Engineer: The target is a restriction endonuclease from Gammaproteobacteria, possibly one domain of it: MDVNDIVAVVNNQKAAALSLSKGGWEGWLQCELWYYLNVTKQPAESTEREVKYPNNPQYCDLVSGNQWIELKAFGEFREGDEQRFMDSVAQDVHKLGNIPHGANGFAAVVVSKSIGDAVRQAFINRGWHGFTRTDAEYVSIFSLTTQA

The starting nanobody, numbered sequentially like the target, is: QVQLQESGGGTVQPGGSLKLSCSAAPELYSRLQIVGWFRQAPGQEREFVAGIWLNVGITYYADSVKGRFTISRDNAMNAVYLQMNSVKAEDTAVYYCAAILKWLNPENEENVDYWGQGTQVTVSS

The predicted pose of the binder on its target:
Amino acid sequence: MDVNDIVAVVNNQKAAALSLSKGGWEGWLQCELWYYLNVTKQPAESTEREVKYPNNPQYCDLVSGNQWIELKAFGEFREGDEQRFMDSVAQDVHKLGNIPHGANGFAAVVVSKSIGDAVRQAFINRGWHGFTRTDAEYVSIFSLTTQA
Amino acid sequence: QVQLQESGGGTVQPGGSLKLSCSAAPELYSRLQIVGWFRQAPGQEREFVAGIWLNVGITYYADSVKGRFTISRDNAMNAVYLQMNSVKAEDTAVYYCAAILKWLNPENEENVDYWGQGTQVTVSS
Repeated sequence: MDVNDIVAVVNNQKAAALSLSKGGWEGWLQCELWYYLNVTKQPAESTEREVKYPNNPQYCDLVSGNQWIELKAFGEFREGDEQRFMDSVAQDVHKLGNIPHGANGFAAVVVSKSIGDAVRQAFINRGWHGFTRTDAEYVSIFSLTTQA
Repeated sequence: QVQLQESGGGTVQPGGSLKLSCSAAPELYSRLQIVGWFRQAPGQEREFVAGIWLNVGITYYADSVKGRFTISRDNAMNAVYLQMNSVKAEDTAVYYCAAILKWLNPENEENVDYWGQGTQVTVSS
């Protein structure tokens, strides 16, 4: 899968509304993307949810063929939310360092388009590079790919 | 031939600071995805200290050093640094630089492609 599959899932009023709410909505995104990849795209790659990392107690959001996918979807920030958000993104990137040799990693961060510039600036301020920004109708998607 | 060169080790008093360096030839450095620091005290297993993903700039730390040590890189100088602050007696160890060609976490030492020779850090009053 690639970022265009996420665009297909989030270009609707439900995702638009969730992106403006408080808190995370990656649970919804994970389920909808799983459905899209397995049912809508048929006979797309077999996609599993909540797959355990090798030799690690943590779980990956989605695994599609040889691709391990970590998702974050965030609404409006409350006080202190930016730091927790950025820590959780860094944690997702760290988890992708535990995928099997020869596998590929994909991290995606989905936010309201209204805070897309602020999130990009937060990445720059922390010296984070390598995330590609893709703007959909209602959201901004920041994605990073890795190879093991 | 030495692939990674550590420097900056020595003796420091508790509460003091020390900066370690790890450098590589440009040809090797340009191929690296991750650099990490490990340490080994006498009679102990080697343990992970800190790691940095060179191209993305994201860092992470073992719990025992979080808030006291900072890993950084200078890609123009082909070097990675470990700034050790508020050092404690339990930080006494040989510190090793570890370098990885793939996007694989260094906590699994089997992922490490190159090891430095080690540099001694001694914390003593």

Analyst: All structures and outcomes here are computed predictions, not measurements.

Engineer: Round one is Val56Tyr/Lys102Gly. In the binder's CDR2, Val56 hydrogen-bonds backbone to backbone with target His129 and packs against it and Leu144. In CDR3, Lys102 touches target Ala148. What happens?

Analyst: The pair ranks far lower, with no reliable pose. Tyrosine may crowd the site, or glycine may loosen CDR3. The starting design remains the running best.

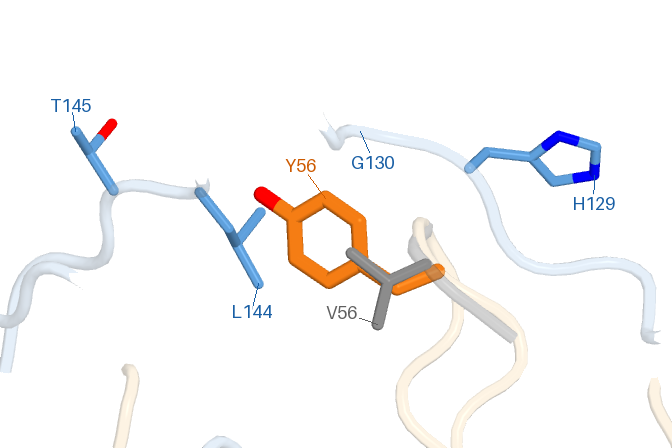
Val56Tyr overlaid on the earlier pose near His129 and Leu144, with the old side chain gray, the new orange and target residues blue. Each close-up shows one of several predicted models, with close polar atoms joined by dashes; the description keeps to bonds found in a majority of the models.

Engineer: What about Trp53Ser/Leu104Arg? Binder Trp53 rests on the target's helix at His94, and Leu104 on its loop residues His101 and Ala148.

Analyst: It is predicted to be tolerated, ranking about level, and isn't kept. Arg104 retains both partners and hydrogen-bonds to His101, perhaps offsetting Ser53's lost contact and a few losses elsewhere.

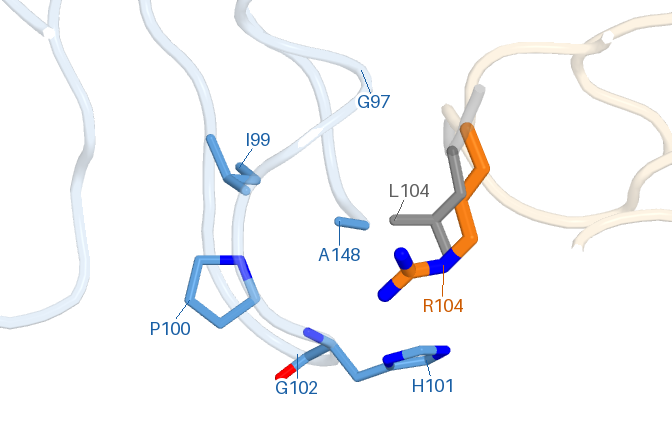
Leu104Arg beside target His101 and Ala148.

Engineer: And Asn111Met, where the CDR3 asparagine hydrogen-bonds to target His101?

Analyst: That is a much poorer predicted binder, without a dependable pose. Methionine lacks the amide, but the previous round lost that bond harmlessly, so loop shape may matter too.

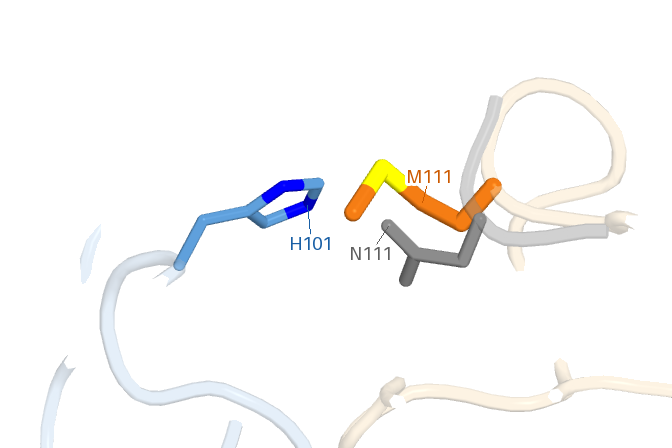
Asn111Met overlaid on the earlier pose near target His101.

Engineer: Tyr60Arg replaces a CDR2 ring lying against target His94. How does it fare?

Analyst: It ranks far lower, and its placement is uncertain. A flexible, charged side chain probably substitutes badly for a flat ring against histidine.

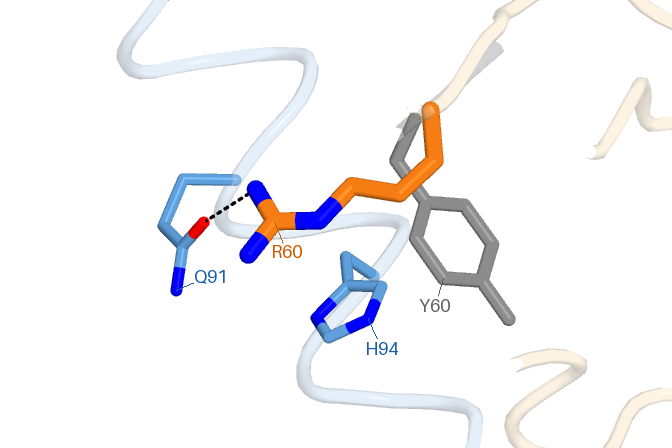
Tyr60Arg near target Gln91 and His94.

Engineer: Next is Gly57Asn/Trp103Phe. Binder Gly57 grazes target Gly127 and Trp128. Trp103 packs against target Val93, Leu144 and Thr146, and pairs backbones with Gln147.

Analyst: This is a better predicted binder and becomes the running best. Asn57 hydrogen-bonds to Gly127's backbone, while Phe103 gives up only Leu144. The added bond or the smaller ring could be responsible.

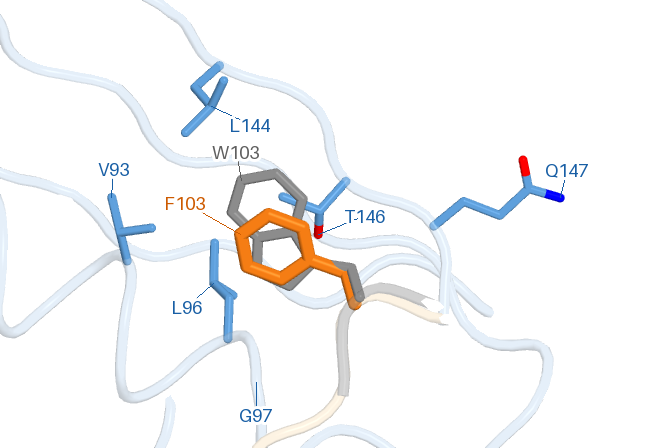
Trp103Phe among target Val93, Leu144, Thr146 and Gln147.

Engineer: What does Asn108Arg do, at a CDR3 position with no stable target contact?

Analyst: It ranks lower and is dropped. The arginine just brushes target Asn55, which doesn't explain the decline.

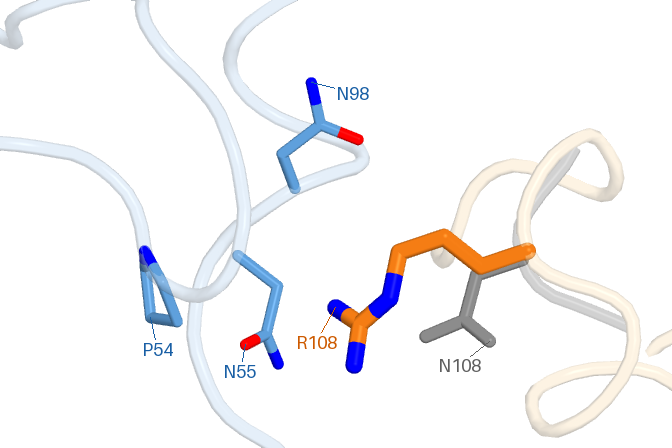
Asn108Arg near target Asn55 and Asn98.

Engineer: Now Asn105Leu. Binder Asn105 packs against the target's helix, hydrogen-bonding to Asn98 and the backbones of His94 and Gly97.

Analyst: The change is predicted to be severely damaging. Leucine still packs there and keeps the backbone bond to Gly97, but the other two bonds vanish, and binder Val56 stops packing against His129. The site appears to need the amide, beyond mere size.

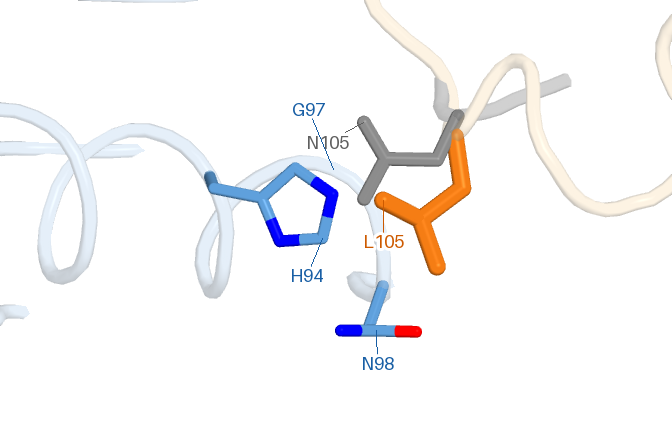
Asn105Leu beside target His94, Gly97 and Asn98.

Engineer: And Thr59Pro/Lys102Thr? Binder Thr59 has no lasting target contact, and Lys102 lies against Ala148.

Analyst: The result is a poorer predicted binder. Thr102 still reaches Ala148, Pro59 skims target Trp128, and binder Tyr60 gains a hydrogen bond to His94. Those contacts don't account for it, though proline might strain CDR2.

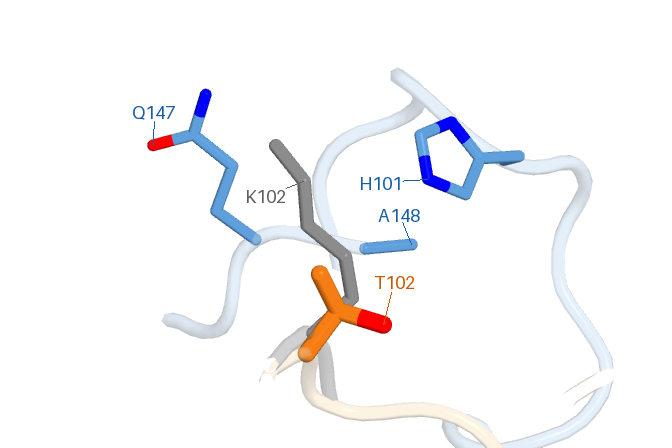
Lys102Thr near target His101, Gln147 and Ala148.

Engineer: Val56Ala/Lys102Val alters the binder residues touching His129 and Leu144, and Ala148, respectively. Where does it land?

Analyst: It ranks far lower, with no trustworthy pose. Valine may be the size that fits position 56, but both its replacements come with a change at 102, so the cause stays open.

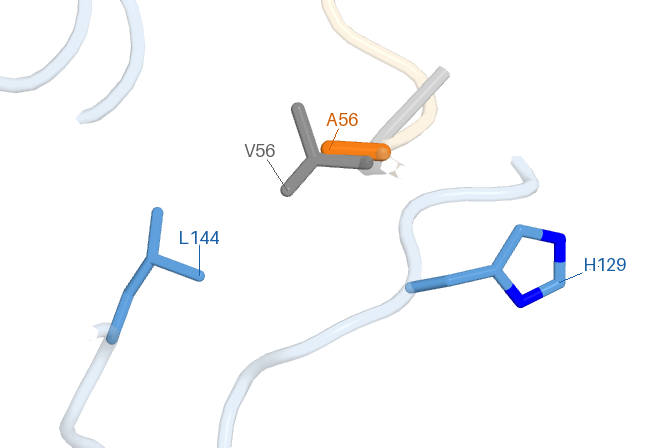
Val56Ala overlaid on the earlier pose near target His129 and Leu144.

Engineer: What about Trp53Phe, changing the CDR2 ring on target His94?

Analyst: It is predicted to be advantageous and is carried forward. Phe53 keeps His94 and adds Val93, suggesting that the smaller ring settles more snugly against the helix.

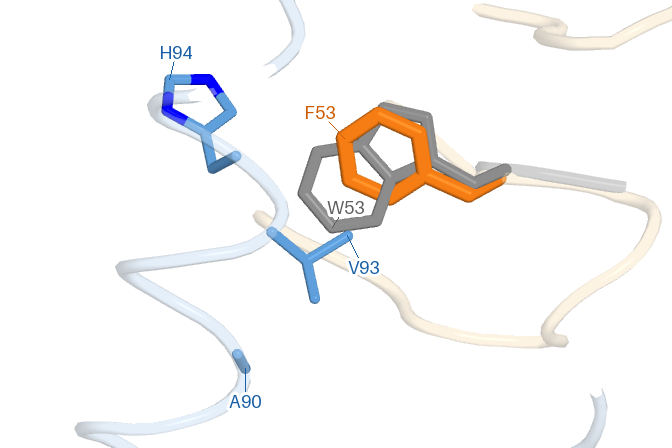
Trp53Phe beside target Ala90, Val93 and His94.

Engineer: Then comes Glu107Met. This CDR3 glutamate hydrogen-bonds to target His94.

Analyst: The variant is a far poorer predicted binder. Met107 makes no consistent contact, and binder Asn105 loses its packing and backbone bond with His94. The carboxylate probably helps hold this stretch of loop against the helix.

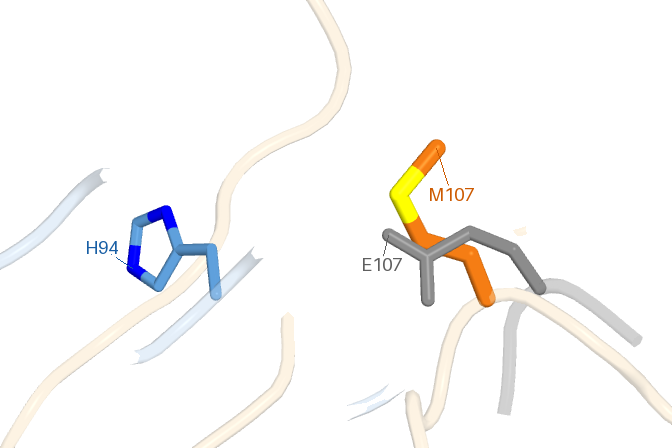
Glu107Met near target His94.

Engineer: How does Ile100Val/Asn108Arg do? Neither CDR3 residue touches the target steadily.

Analyst: It ranks higher and becomes the running best. Val100 makes no regular contact and Arg108 only grazes Asn55, so the contacts offer no explanation. Arg108 alone ranked lower earlier, but Phe53 has arrived since, so Val100 can't simply take the credit.

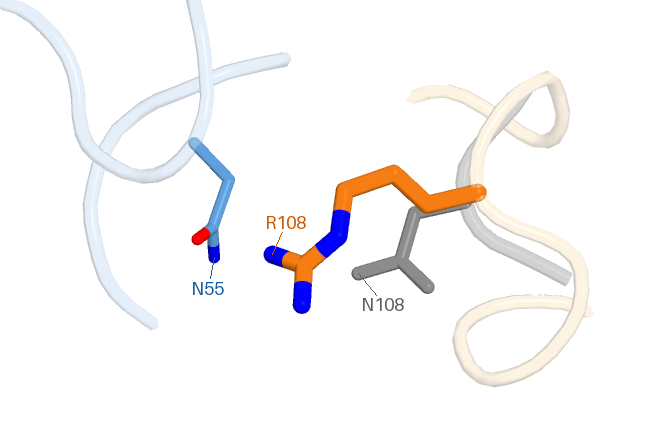
Asn108Arg near target Asn55.

Engineer: Next, Lys102Leu/Phe103Tyr. Binder Lys102 touches Ala148. Phe103 now nestles among target Val93, Leu96, Gly97 and Thr146, still pairing backbones with Gln147.

Analyst: Together they are predicted to be very damaging. Leu102 adds contact with His101, but Tyr103 loses Val93. The hydroxyl may suit this largely nonpolar pocket poorly, although leucine could share the blame.

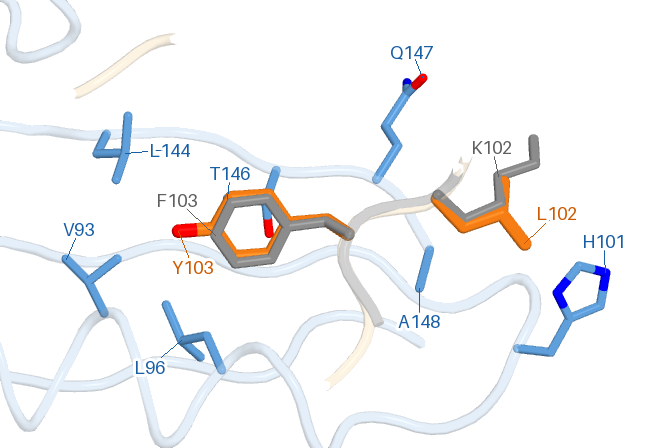
Phe103Tyr and Lys102Leu near target Val93, Leu96, His101 and Ala148.

Engineer: And Phe103Ile/Glu107Gly, replacing that pocket ring and the glutamate bonded to His94?

Analyst: It ranks far lower and yields no convincing pose. Isoleucine may underfill the pocket, and glycine removes a carboxylate that already seemed important. Either could suffice.

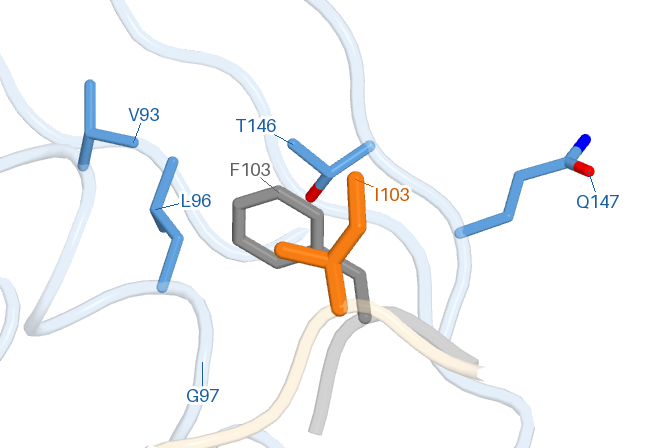
Phe103Ile overlaid on the earlier pose near target Val93, Leu96 and Thr146.

Engineer: What of Asn57Gly/Phe103Tyr? Binder Asn57 bonds to Gly127's backbone, and Phe103 occupies the pocket by Val93.

Analyst: That makes a poorer predicted binder. Tyr103 hydrogen-bonds to Val93's backbone instead of packing against it. Gly57 loses the Gly127 bond, and target His129 loses both Val56's packing and a hydrogen bond from framework Arg73. Asn57 may steady that region, though its effect isn't isolated.

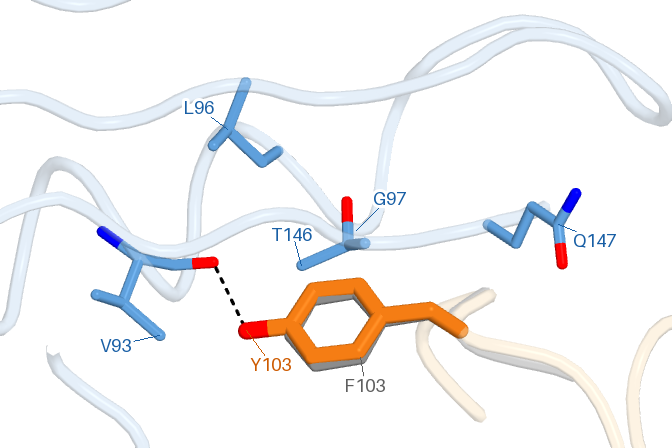
Phe103Tyr among target Val93, Leu96, Gly97 and Thr146.

Engineer: Lys102Ser/Phe103Gln puts small or polar groups in place of the binder's Ala148 contact and pocket ring. What follows?

Analyst: The design ranks much lower. Ser102 loses Ala148. Gln103 touches Thr146 and bonds to Gln147's backbone but abandons Val93, Leu96 and Gly97, probably costing nonpolar burial.

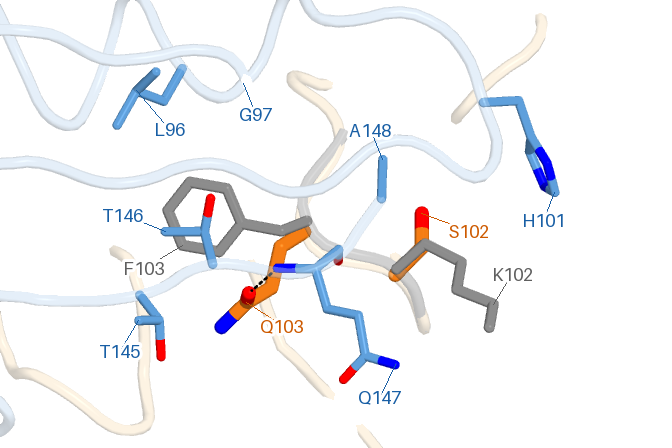
Phe103Gln and Lys102Ser near target Leu96, Thr146, Gln147 and Ala148.

Engineer: And Leu104Ser, where the binder's leucine lies against His101 and Ala148?

Analyst: It is predicted to be highly damaging. Serine merely skims Gly97. Binder residues 105 to 107 gain helix contacts, but Lys102 loses Ala148, Phe103 its Gln147 bond, and Val56 its Leu144 contact. Since arginine was tolerated in a pair, position 104 seems to need enough length to support the loop.

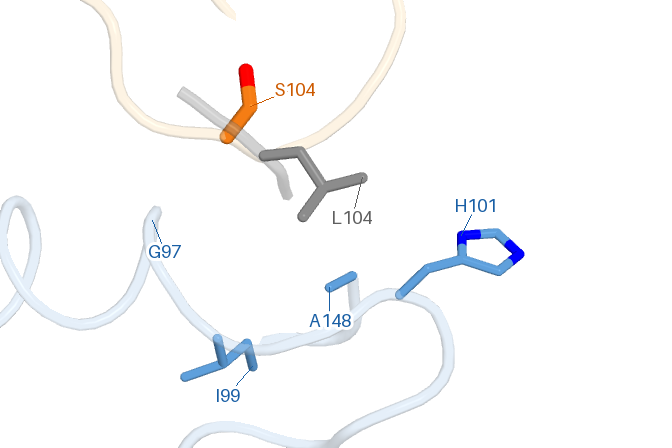
Leu104Ser near target Gly97, His101 and Ala148.

Engineer: Which design is best overall?

Analyst: The one from round twelve, carrying Trp53Phe/Gly57Asn/Ile100Val/Trp103Phe/Asn108Arg. It ranks far higher than the start, with a confidently predicted interface: QVQLQESGGGTVQPGGSLKLSCSAAPELYSRLQIVGWFRQAPGQEREFVAGIFLNVNITYYADSVKGRFTISRDNAMNAVYLQMNSVKAEDTAVYYCAAVLKFLNPEREENVDYWGQGTQVTVSS

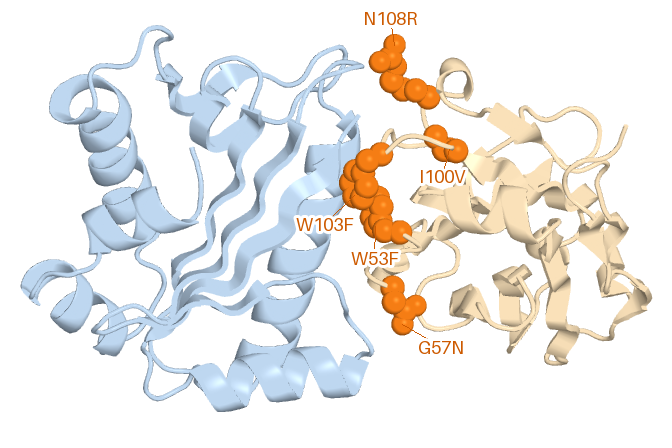
The final complex, with the target pale blue, the binder pale orange and changed side chains as orange spheres.

Engineer: So what does this target want from a binder?

Analyst: The predictions favor surrounding its helix at Val93 and His94 with rings at binder positions 53 and 60 and hydrogen bonds from Asn105 and Glu107. They favor phenylalanine at 103 in the neighboring pocket, and a long side chain at 104 against His101 and Ala148. Val56, Asn57 and Ile58 cover the target loop from Gly127 to His129, though the evidence for Val56, Asn57 and Phe103 comes from paired changes, and Ile58 is untested.

They disfavor nonpolar replacements at 105, 107 and 111, arginine at 60, serine at 104, and probably polar or nonaromatic groups at 103. Lys102 is safest retained, since every pair that changes it ranks lower.